A glutamate flanked by histidines marks this site, the catalytic cleft in the peptidase M12B domain of the coagulation factor X-activating enzyme heavy chain from Daboia siamensis.

The target sequence is: IFIELVIIVDHSMAKKCNSTATNTKIYEIVNSANEIFNPLNIHVTLIGVEFWCDRDLINVTSSADETLNSFGEWRASDLMTRKSHDNALLFTDMRFDLNTLGITFLAGMCQAYRSVEIVQEQGNRNFKTAVIMAHELSHNLGMYHDGKNCICNDSSCVMSPVLSDQPSKLFSNCSIHDYQRYLTRYKPKCIFNPP

The starting minibinder, 82 residues long, is: MSEEEVKQFIKGIEDKRFKNYDGVIVEVKKFPMPDPDFKKFELLATIDGNVIEQIIVEFYKDEDGEYELLGIFTTFLKKQNN

Modelled complex:
Amino acid sequence: IFIELVIIVDHSMAKKCNSTATNTKIYEIVNSANEIFNPLNIHVTLIGVEFWCDRDLINVTSSADETLNSFGEWRASDLMTRKSHDNALLFTDMRFDLNTLGITFLAGMCQAYRSVEIVQEQGNRNFKTAVIMAHELSHNLGMYHDGKNCICNDSSCVMSPVLSDQPSKLFSNCSIHDYQRYLTRYKPKCIFNPP
Amino acid sequence: MSEEEVKQFIKGIEDKRFKNYDGVIVEVKKFPMPDPDFKKFELLATIDGNVIEQIIVEFYKDEDGEYELLGIFTTFLKKQNN
């Protein structure tokens, strides 16, 4: 399974447009997310990074759900017309309501308006950012939050509803079941095509 | 979906996601929408006053009065200190 991803860096993070430091950070985050996904045989291919250097092209507000709707609409009406890709991720420094670190649509992968997620960048803690990215992509791939009976041999798992101080890179038994059921039910065509 | 099926869908999410959690309180709130053909629900789960999960569900009502699920928003939250 291959996800061709475009990462959008919003104005809050694009202070120095297209900097080597920011590109290196993004590459490291994607590599870490791929390590998290490797046991599920999910591979994220970063095919582009777009920086909103002058201004945001959508309204990025403290409302995560409104921002996600705006991003999905922009992805469908703009990005999809000029770049072939499966999924788009917005990196932002915005402080969302409820201390929200990320948001996406459940089971939205391959859908024009819903194959998107937003991830709040965590400063120098790239592994935390990678866990948030993996968590949101997993939701977009049909994985629910872990419940009481979900186990991964760690104090918390990737799909725990809240990010712990010691984030896990392990998927629970529940995540694996959710993903397999999602693939059977939704048969998301865009991720089965080789790059 | 009928209006009653929408209510049962929301109840089903609540029961499926939170039924076995000790001490969870789930509030379901209907958001006012400018277009009355849209319905937006928030499920907010708390334990000991701390929000642990937010789910947002949107529906659209078609010309025949049937509801279509537009999407389920899922969030990832920062751990809160008590």

The binder lays its fourth strand along the cleft, pairing backbone to backbone with the target. Every structure and binding outcome here comes from computation, not experiment. Each design is compared with the working design, the best so far. Target residues are always labelled as such, and all others belong to the binder.

The first design puts tyrosine in place of Lys16, alanine in place of Val51, histidine in place of Glu53 and leucine in place of Glu58. Lys16 sits near the like charge of target Arg181, and Glu53 hydrogen-bonds to target His145. The prediction is level with the start, which remains the working design. His53 keeps the hydrogen bond, and removing the charge repulsion brings no net gain in this company.

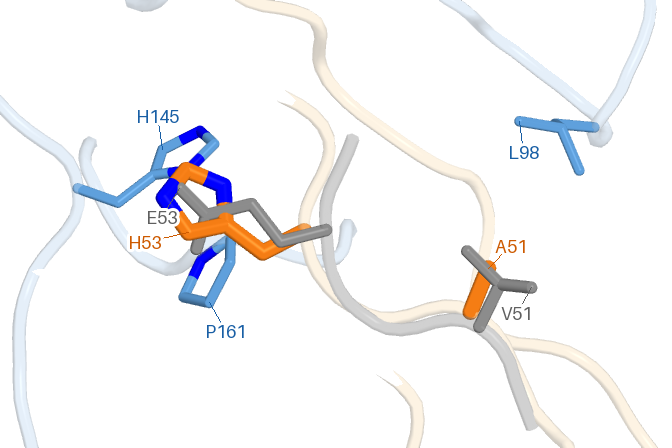
Histidine in place of Glu53 and alanine in place of Val51, with old side chains gray, new ones orange and target Leu98, His145 and Pro161 blue. Here and below, any dashes link polar atoms that lie close in one sampled model; the text goes by what most predictions agree on, which may be fewer bonds.

Next come leucine in place of Lys16, glutamine in place of Glu53, arginine in place of Gln54 and leucine in place of Lys78. Gln54 rests against target Leu98, and Lys78 against target Leu101. Again the prediction hardly moves. Arg54 forms a salt bridge with target Asp65, while Gln53 and Leu78 largely repeat their predecessors' contacts.

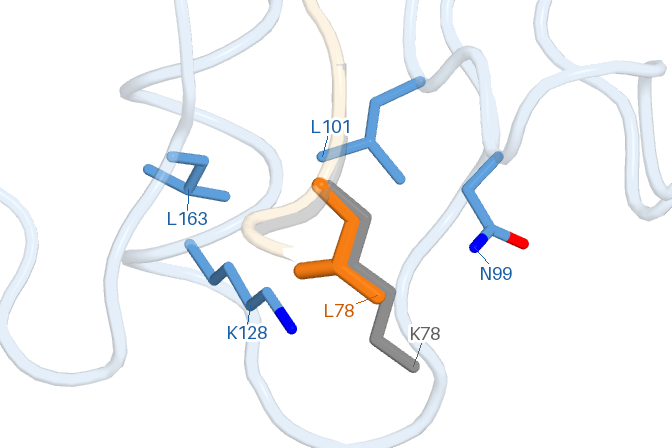
Leucine in place of Lys78, near target Asn99, Leu101 and Lys128.

The third design has methionine in place of Arg17, histidine in place of Phe76 and glutamate in place of Lys79. Arg17 touches target Tyr144, Lys79 pairs with the backbone of target Leu163, and Phe76 fills a pocket formed by target Ile132, His135, Pro161, Val162 and Leu163. It comes out far behind in the prediction. The binder cannot be placed reliably, so there are no contacts to explain the loss.

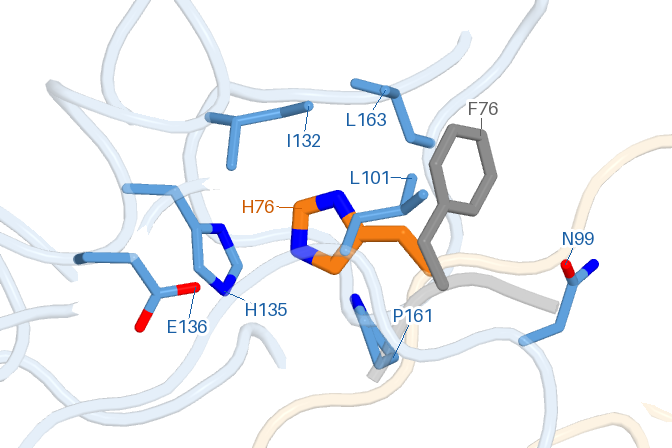
Histidine in place of Phe76, with the old binder overlaid on the new pose, near target Ile132, His135 and Leu163.

Consider methionine in place of Leu44 and glutamine in place of both Glu58 and Leu70. The first two only graze the target, and Leu70 bonds through its backbone to target Arg114. The predicted result is a tie. Met44 settles against target Leu98 and Gln58 hydrogen-bonds to target Asn69, additions that seem to count for little.

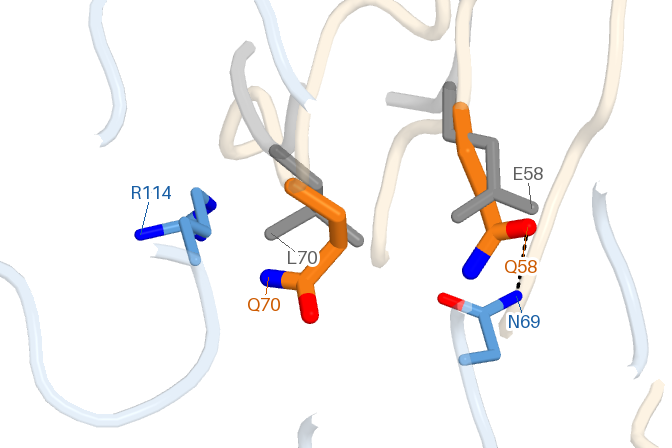
Glutamine in place of Glu58 and Leu70, beside target Asn69 and Arg114.

The fifth design places methionine in place of Asn20, lysine in place of Phe73 and isoleucine in place of Thr74. Asn20, in the first helix, scarcely reaches target Lys148. On the fourth strand, Phe73 covers target Asp65, Leu68, Asn69, Ile103 and Phe105, and Thr74 meets target His139. This combination comes out ahead in the prediction and becomes the working design.

Lys73 keeps the nonpolar contacts while adding a salt bridge to target Asp65 and a hydrogen bond to target Asn69. A hydrocarbon stem with a charged tip plausibly suits this mixed patch. Ile74 adds contact with target Leu106, and Met20 engages target Gly147 and the backbone of target Lys148, so no single mutation can take the credit.

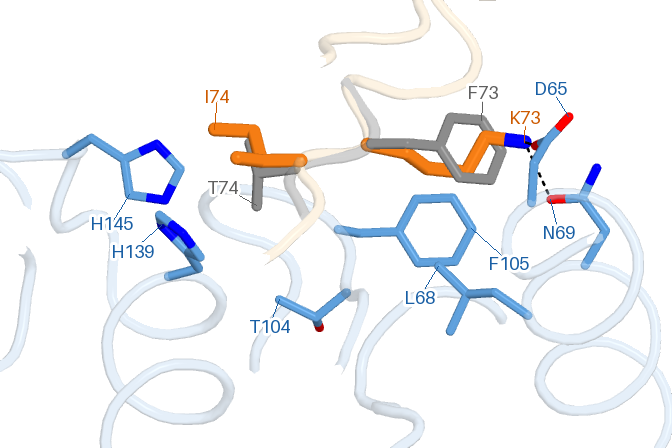
Lysine in place of Phe73 and isoleucine in place of Thr74, with target Asp65, Asn69, Phe105 and His139.

Now take threonine in place of Glu53, glutamine in place of Thr75 and phenylalanine in place of Lys78. The old residues lie against target His145, target Thr100 and Ile103, and target Leu101, respectively. The prediction puts this design far behind. Gln75 gains a hydrogen bond to target Thr100 and Phe78 reaches target Lys128, but Thr53 loses its packing against the histidine. Crowding at position 75 is possible, though the contacts do not account for so large a drop.

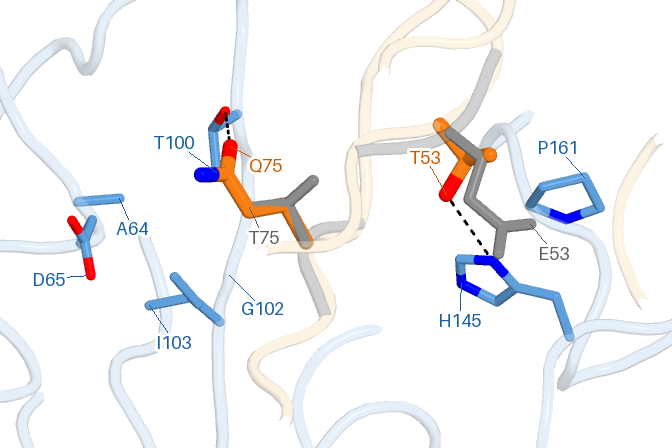
Glutamine in place of Thr75 and threonine in place of Glu53, with target Thr100, Ile103 and His145.

The seventh design carries tyrosine in place of both Glu58 and Gln80, and methionine in place of Ile72. Glu58 is close to the like-charged target Asp65, Gln80 brushes target Asn99, and Ile72 pairs with target Leu106. It comes out behind in the prediction. Tyr58 hydrogen-bonds to the aspartate and Met72 extends to target Tyr144, so added contacts need not improve a design.

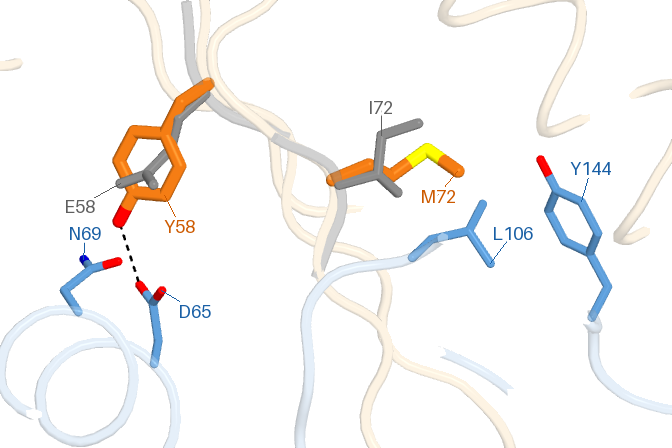
Methionine in place of Ile72 and tyrosine in place of Glu58, with target Asp65, Leu106 and Tyr144.

The next set is asparagine in place of Met20, threonine in place of Ile74, glutamine in place of Phe76 and glutamate in place of Gln80. Met20 holds the loop at target Gly147, Ile74 touches target Leu106, and Phe76 occupies its pocket. In the prediction, this falls behind. Those loop and leucine contacts fade, and Gln76 hydrogen-bonds to target His135 and Ser160 while touching less of the pocket. Lost nonpolar packing is a likely cause.

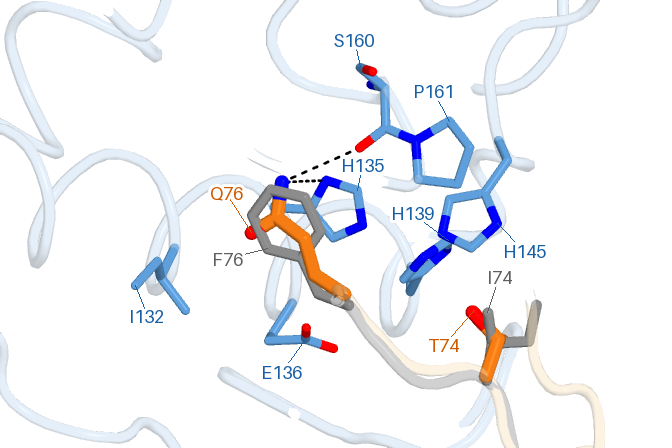
Glutamine in place of Phe76 and threonine in place of Ile74, with target Ile132, His135, His139 and Ser160.

The ninth design uses asparagine in place of Met20, tyrosine in place of Phe41, phenylalanine in place of Lys73 and threonine in place of Ile74. Phe41 has no lasting target contact, whereas Lys73 bridges to target Asp65. It too comes out behind in the prediction. The salt bridge disappears along with the packing that Met20 and Ile74 had added. Since Tyr41 stays off the target, the return to the three starting residues is probably responsible.

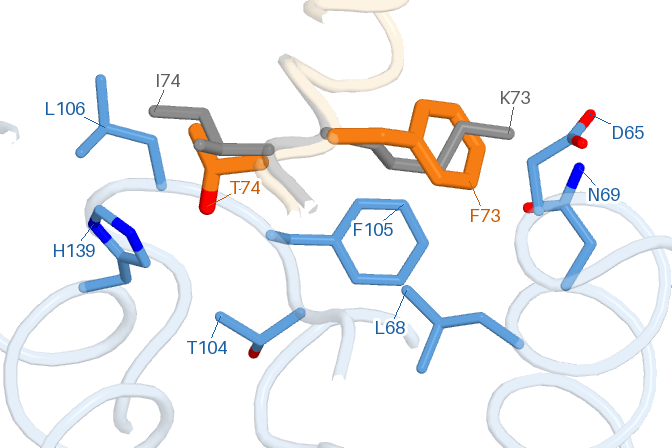
Phenylalanine in place of Lys73 and threonine in place of Ile74, with target Asp65, Asn69 and Leu106.

Then come tyrosine in place of Lys19, alanine in place of Thr75 and glutamate in place of Lys78. Lys19 has no stable partner, Thr75 touches target Thr100 and Ile103, and Lys78 leans on target Leu101. The prediction places this design ahead, and all three mutations carry forward. Glu78 keeps the leucine contact and forms a salt bridge with target Lys128, Ala75 still meets the isoleucine, and Tyr19 only skims the target. The charge reversal is an appealing explanation, though it is not tested alone.

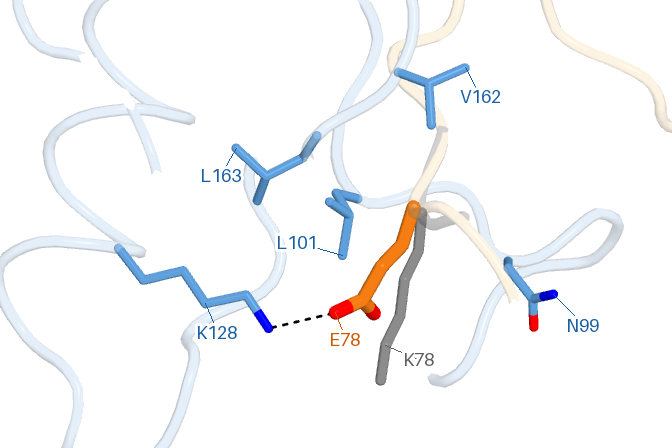
Glutamate in place of Lys78, near target Asn99, Leu101 and Lys128.

The eleventh design has methionine in place of Lys16, tyrosine in place of Leu44, arginine in place of Ile74 and serine in place of Glu78. The first two are marginal contacts, while Ile74 touches target Leu106 and His139, and Glu78 pairs with target Lys128. It lands far behind in the prediction. Arg74 trades the leucine contact for a hydrogen bond to target His145, and Ser78 cannot make the salt bridge. A bulky charge in the cleft may compound that loss.

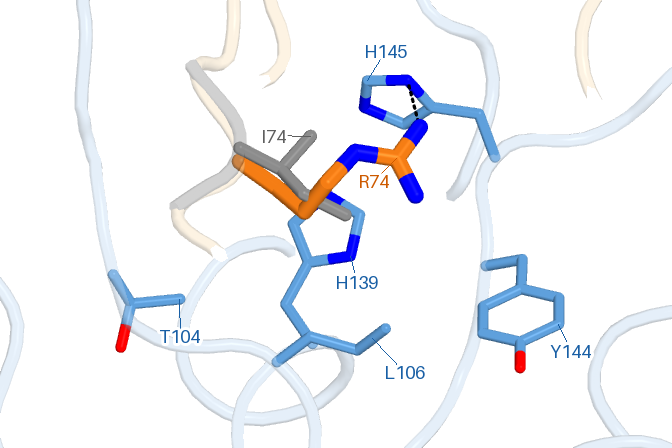
Arginine in place of Ile74, among target Leu106, His139 and His145.

Another design combines asparagine in place of Met20, threonine in place of Ala75 and glutamate in place of Gln80. Met20 now touches target His145, Lys148 and Pro161, and Ala75 touches target Ile103. The working design stays ahead in the prediction. Thr75 regains target Thr100, but Asn20 loses hold of the target, which may be the more costly change.

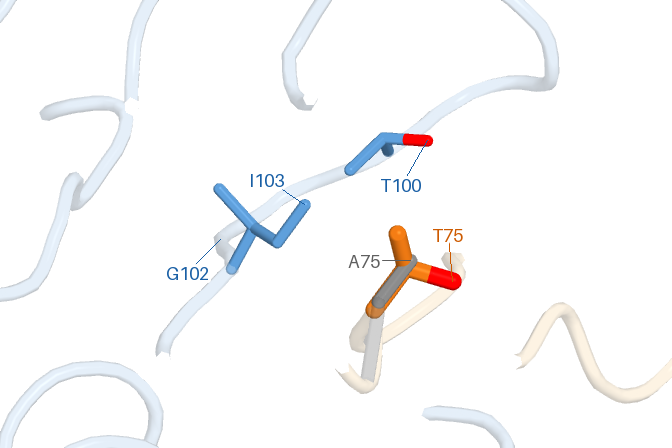
Threonine in place of Ala75, beside target Thr100, Gly102 and Ile103.

The thirteenth design puts phenylalanine in place of Tyr21, asparagine in place of Ile74, histidine in place of Leu77 and tyrosine in place of Lys79. In order, the old side chains meet target Pro161, Leu106, Thr100 and Val162. This one comes out behind in the prediction. His77 adds a hydrogen bond to target Thr100, but Asn74 loses target Leu106 and Met20 loses contacts too. A preference for a nonpolar residue at position 74 would fit every variant tried there.

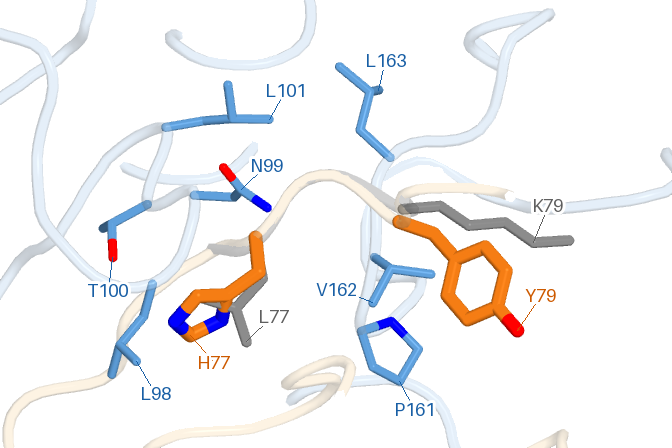
Histidine in place of Leu77 and tyrosine in place of Lys79, with target Leu98, Thr100 and Val162.

Next are leucine in place of Phe9, alanine in place of Gly12 and arginine in place of Gln54. Only Gln54 has a regular partner, target Leu98. The prediction shows no real difference, so none is kept. Leu9 and Ala12 remain off the interface, and Arg54 hovers at the edge of target Asp65 and Leu98 without forming a salt bridge.

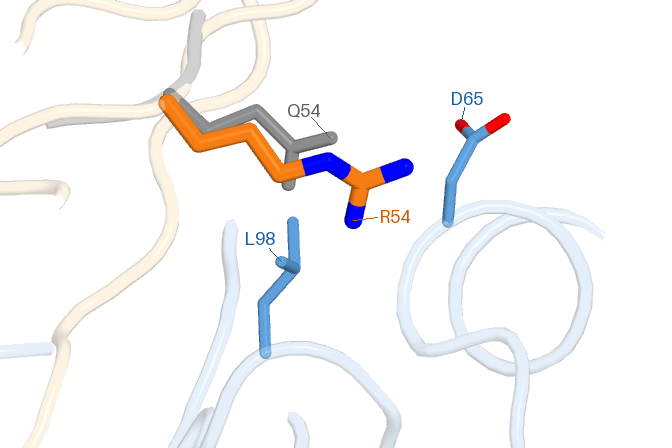
Arginine in place of Gln54, near target Asp65 and Leu98.

The fifteenth design brings methionine in place of Lys73, serine in place of Ala75 and alanine in place of Glu78. Lys73 and Glu78 pair with target Asp65 and Lys128, and Ala75 sits on target Ile103. It trails in the prediction. Met73 and Ala78 preserve the packing but lose both salt bridges, which suggests that the charges matter, although Ser75 also makes looser contact.

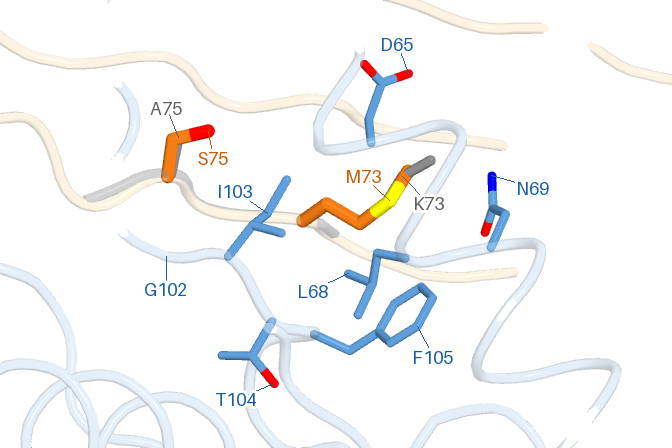
Methionine in place of Lys73 and serine in place of Ala75, with target Asp65, Asn69 and Ile103.

Now consider alanine in place of Gly12, asparagine in place of Phe18, glutamate in place of Lys30 and arginine in place of Gln54. Again only Gln54 is in steady contact, with target Leu98. The design comes out ahead in the prediction, and all four mutations join the working design. Arg54 bridges to target Asp65, and Lys73 engages that aspartate more closely. Because Arg54 also appears in two tied designs, Asn18 or Glu30 may help indirectly, in a way the contacts do not reveal.

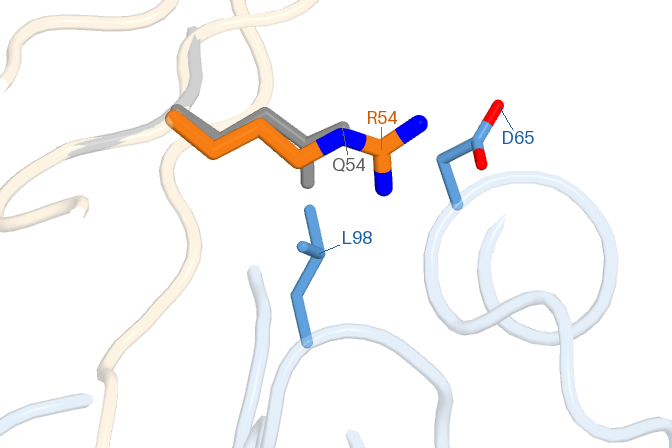
Arginine in place of Gln54, shown with target Asp65 and Leu98.

The seventeenth design has asparagine in place of Met20, lysine in place of Arg54, histidine in place of Phe76 and asparagine in place of Leu77. The old residues contact target His145, target Asp65, the pocket and target Thr100, respectively. The prediction leaves it behind. Lys54 misses the salt bridge, Asn20 loses the histidine and His76 touches less of the pocket, while Asn77 hydrogen-bonds to the threonine. Several small losses may add up.

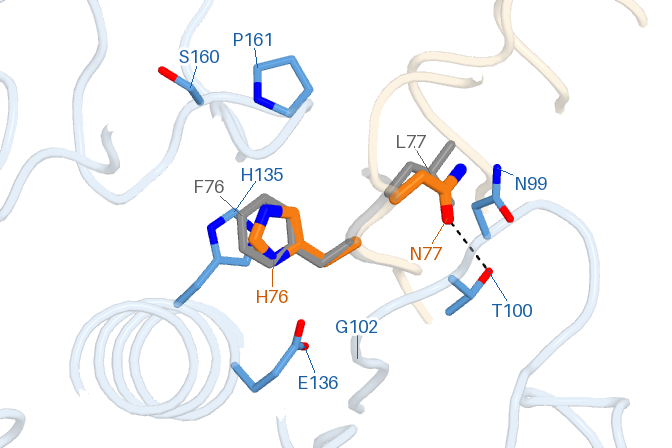
Histidine in place of Phe76 and asparagine in place of Leu77, with target Thr100, Gly102 and His135.

Another set is serine in place of both Tyr21 and Glu53, valine in place of Ile72 and tyrosine in place of Leu77. Their old partners include, in order, target Pro161, His145, Leu106 and Thr100. This design comes out far behind in the prediction. Val72 and Tyr77 keep their partners, but both serines appear too short to hold theirs, and Met20 and Asp22 also lose contacts. A looser grip on the loop around target His145 is a plausible cause.

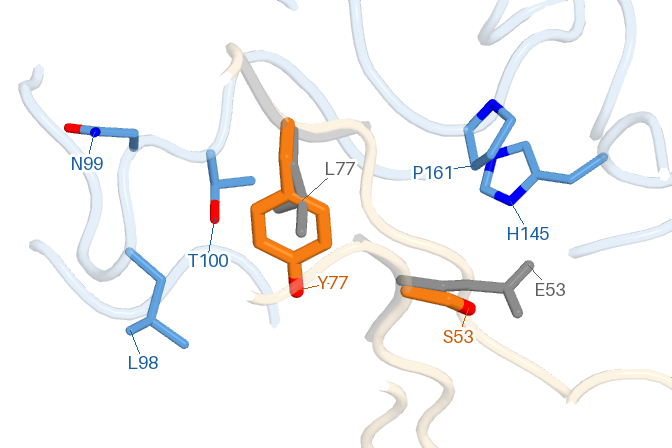
Tyrosine in place of Leu77 and serine in place of Glu53, with target Leu98, Thr100 and His145.

The nineteenth design puts leucine in place of Ile52, histidine in place of Phe76 and glutamine in place of Leu77. Ile52 touches target Val162, Phe76 fills the pocket and Leu77 rests on target Thr100. The prediction is about even, and the working design stands. Leu52 shifts to target Pro161, His76 retains target Ile132, His135 and Leu163, and Gln77 adds hydrogen bonds to target Leu98, Thr100 and Pro161. These may offset the smaller ring, so the cost of histidine seems to depend on its neighbours.

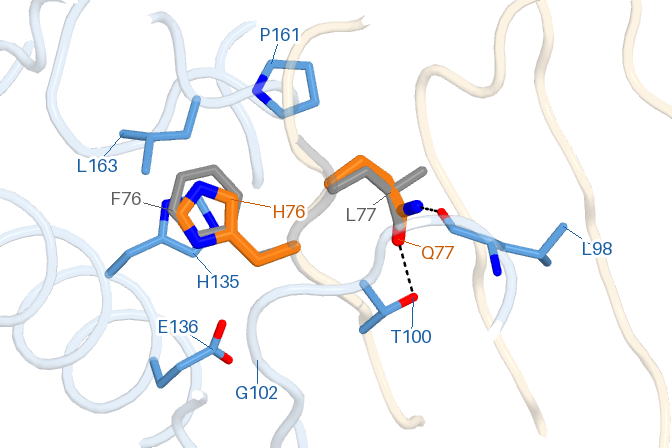
Histidine in place of Phe76 and glutamine in place of Leu77, with target Leu98, Thr100, His135 and Leu163.

The best overall is the sixteenth design, far ahead of the start in the prediction. It carries Ala12, Asn18, Tyr19, Met20, Glu30, Arg54, Lys73, Ile74, Ala75 and Glu78.

Its sequence is: MSEEEVKQFIKAIEDKRNYMYDGVIVEVKEFPMPDPDFKKFELLATIDGNVIERIIVEFYKDEDGEYELLGIKIAFLEKQNN

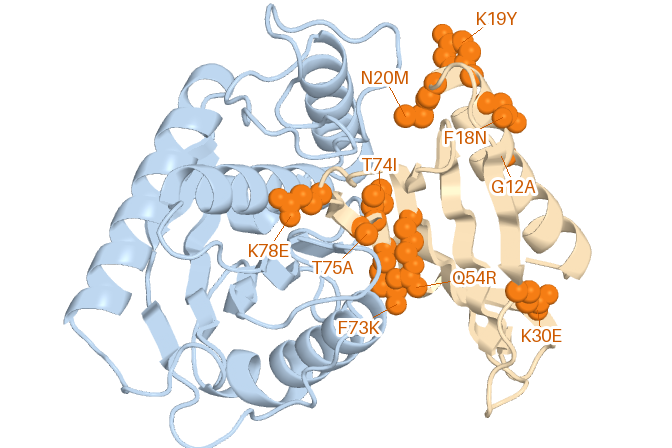
The final complex, with the target pale blue, the binder pale orange and side chains that differ from the start as orange spheres.

Against this target, the predictions favor a strand and following loop, binder positions 70 to 79, held along the cleft by backbone hydrogen bonds. On that frame they prefer lysine at 73 for the mixed patch around target Asp65, isoleucine at 74 against target Leu106 and His139, a small alanine at 75, and glutamate at 78 facing target Lys128. Phenylalanine at 76 makes the fullest contact with the largely nonpolar pocket, and histidine keeps pace in only one setting. Around the strand, they favor methionine at 20, tyrosine at 21, a side chain at 53 long enough to lie against target His145, and arginine at 54 when it can reach target Asp65.

Designs tend to fall behind with polar residues at 74, larger ones at 75, short ones at 20 or 53, or with the salt bridges at 73 and 78 removed. Because the mutations come in groups, each of these preferences is an inference about predicted binding.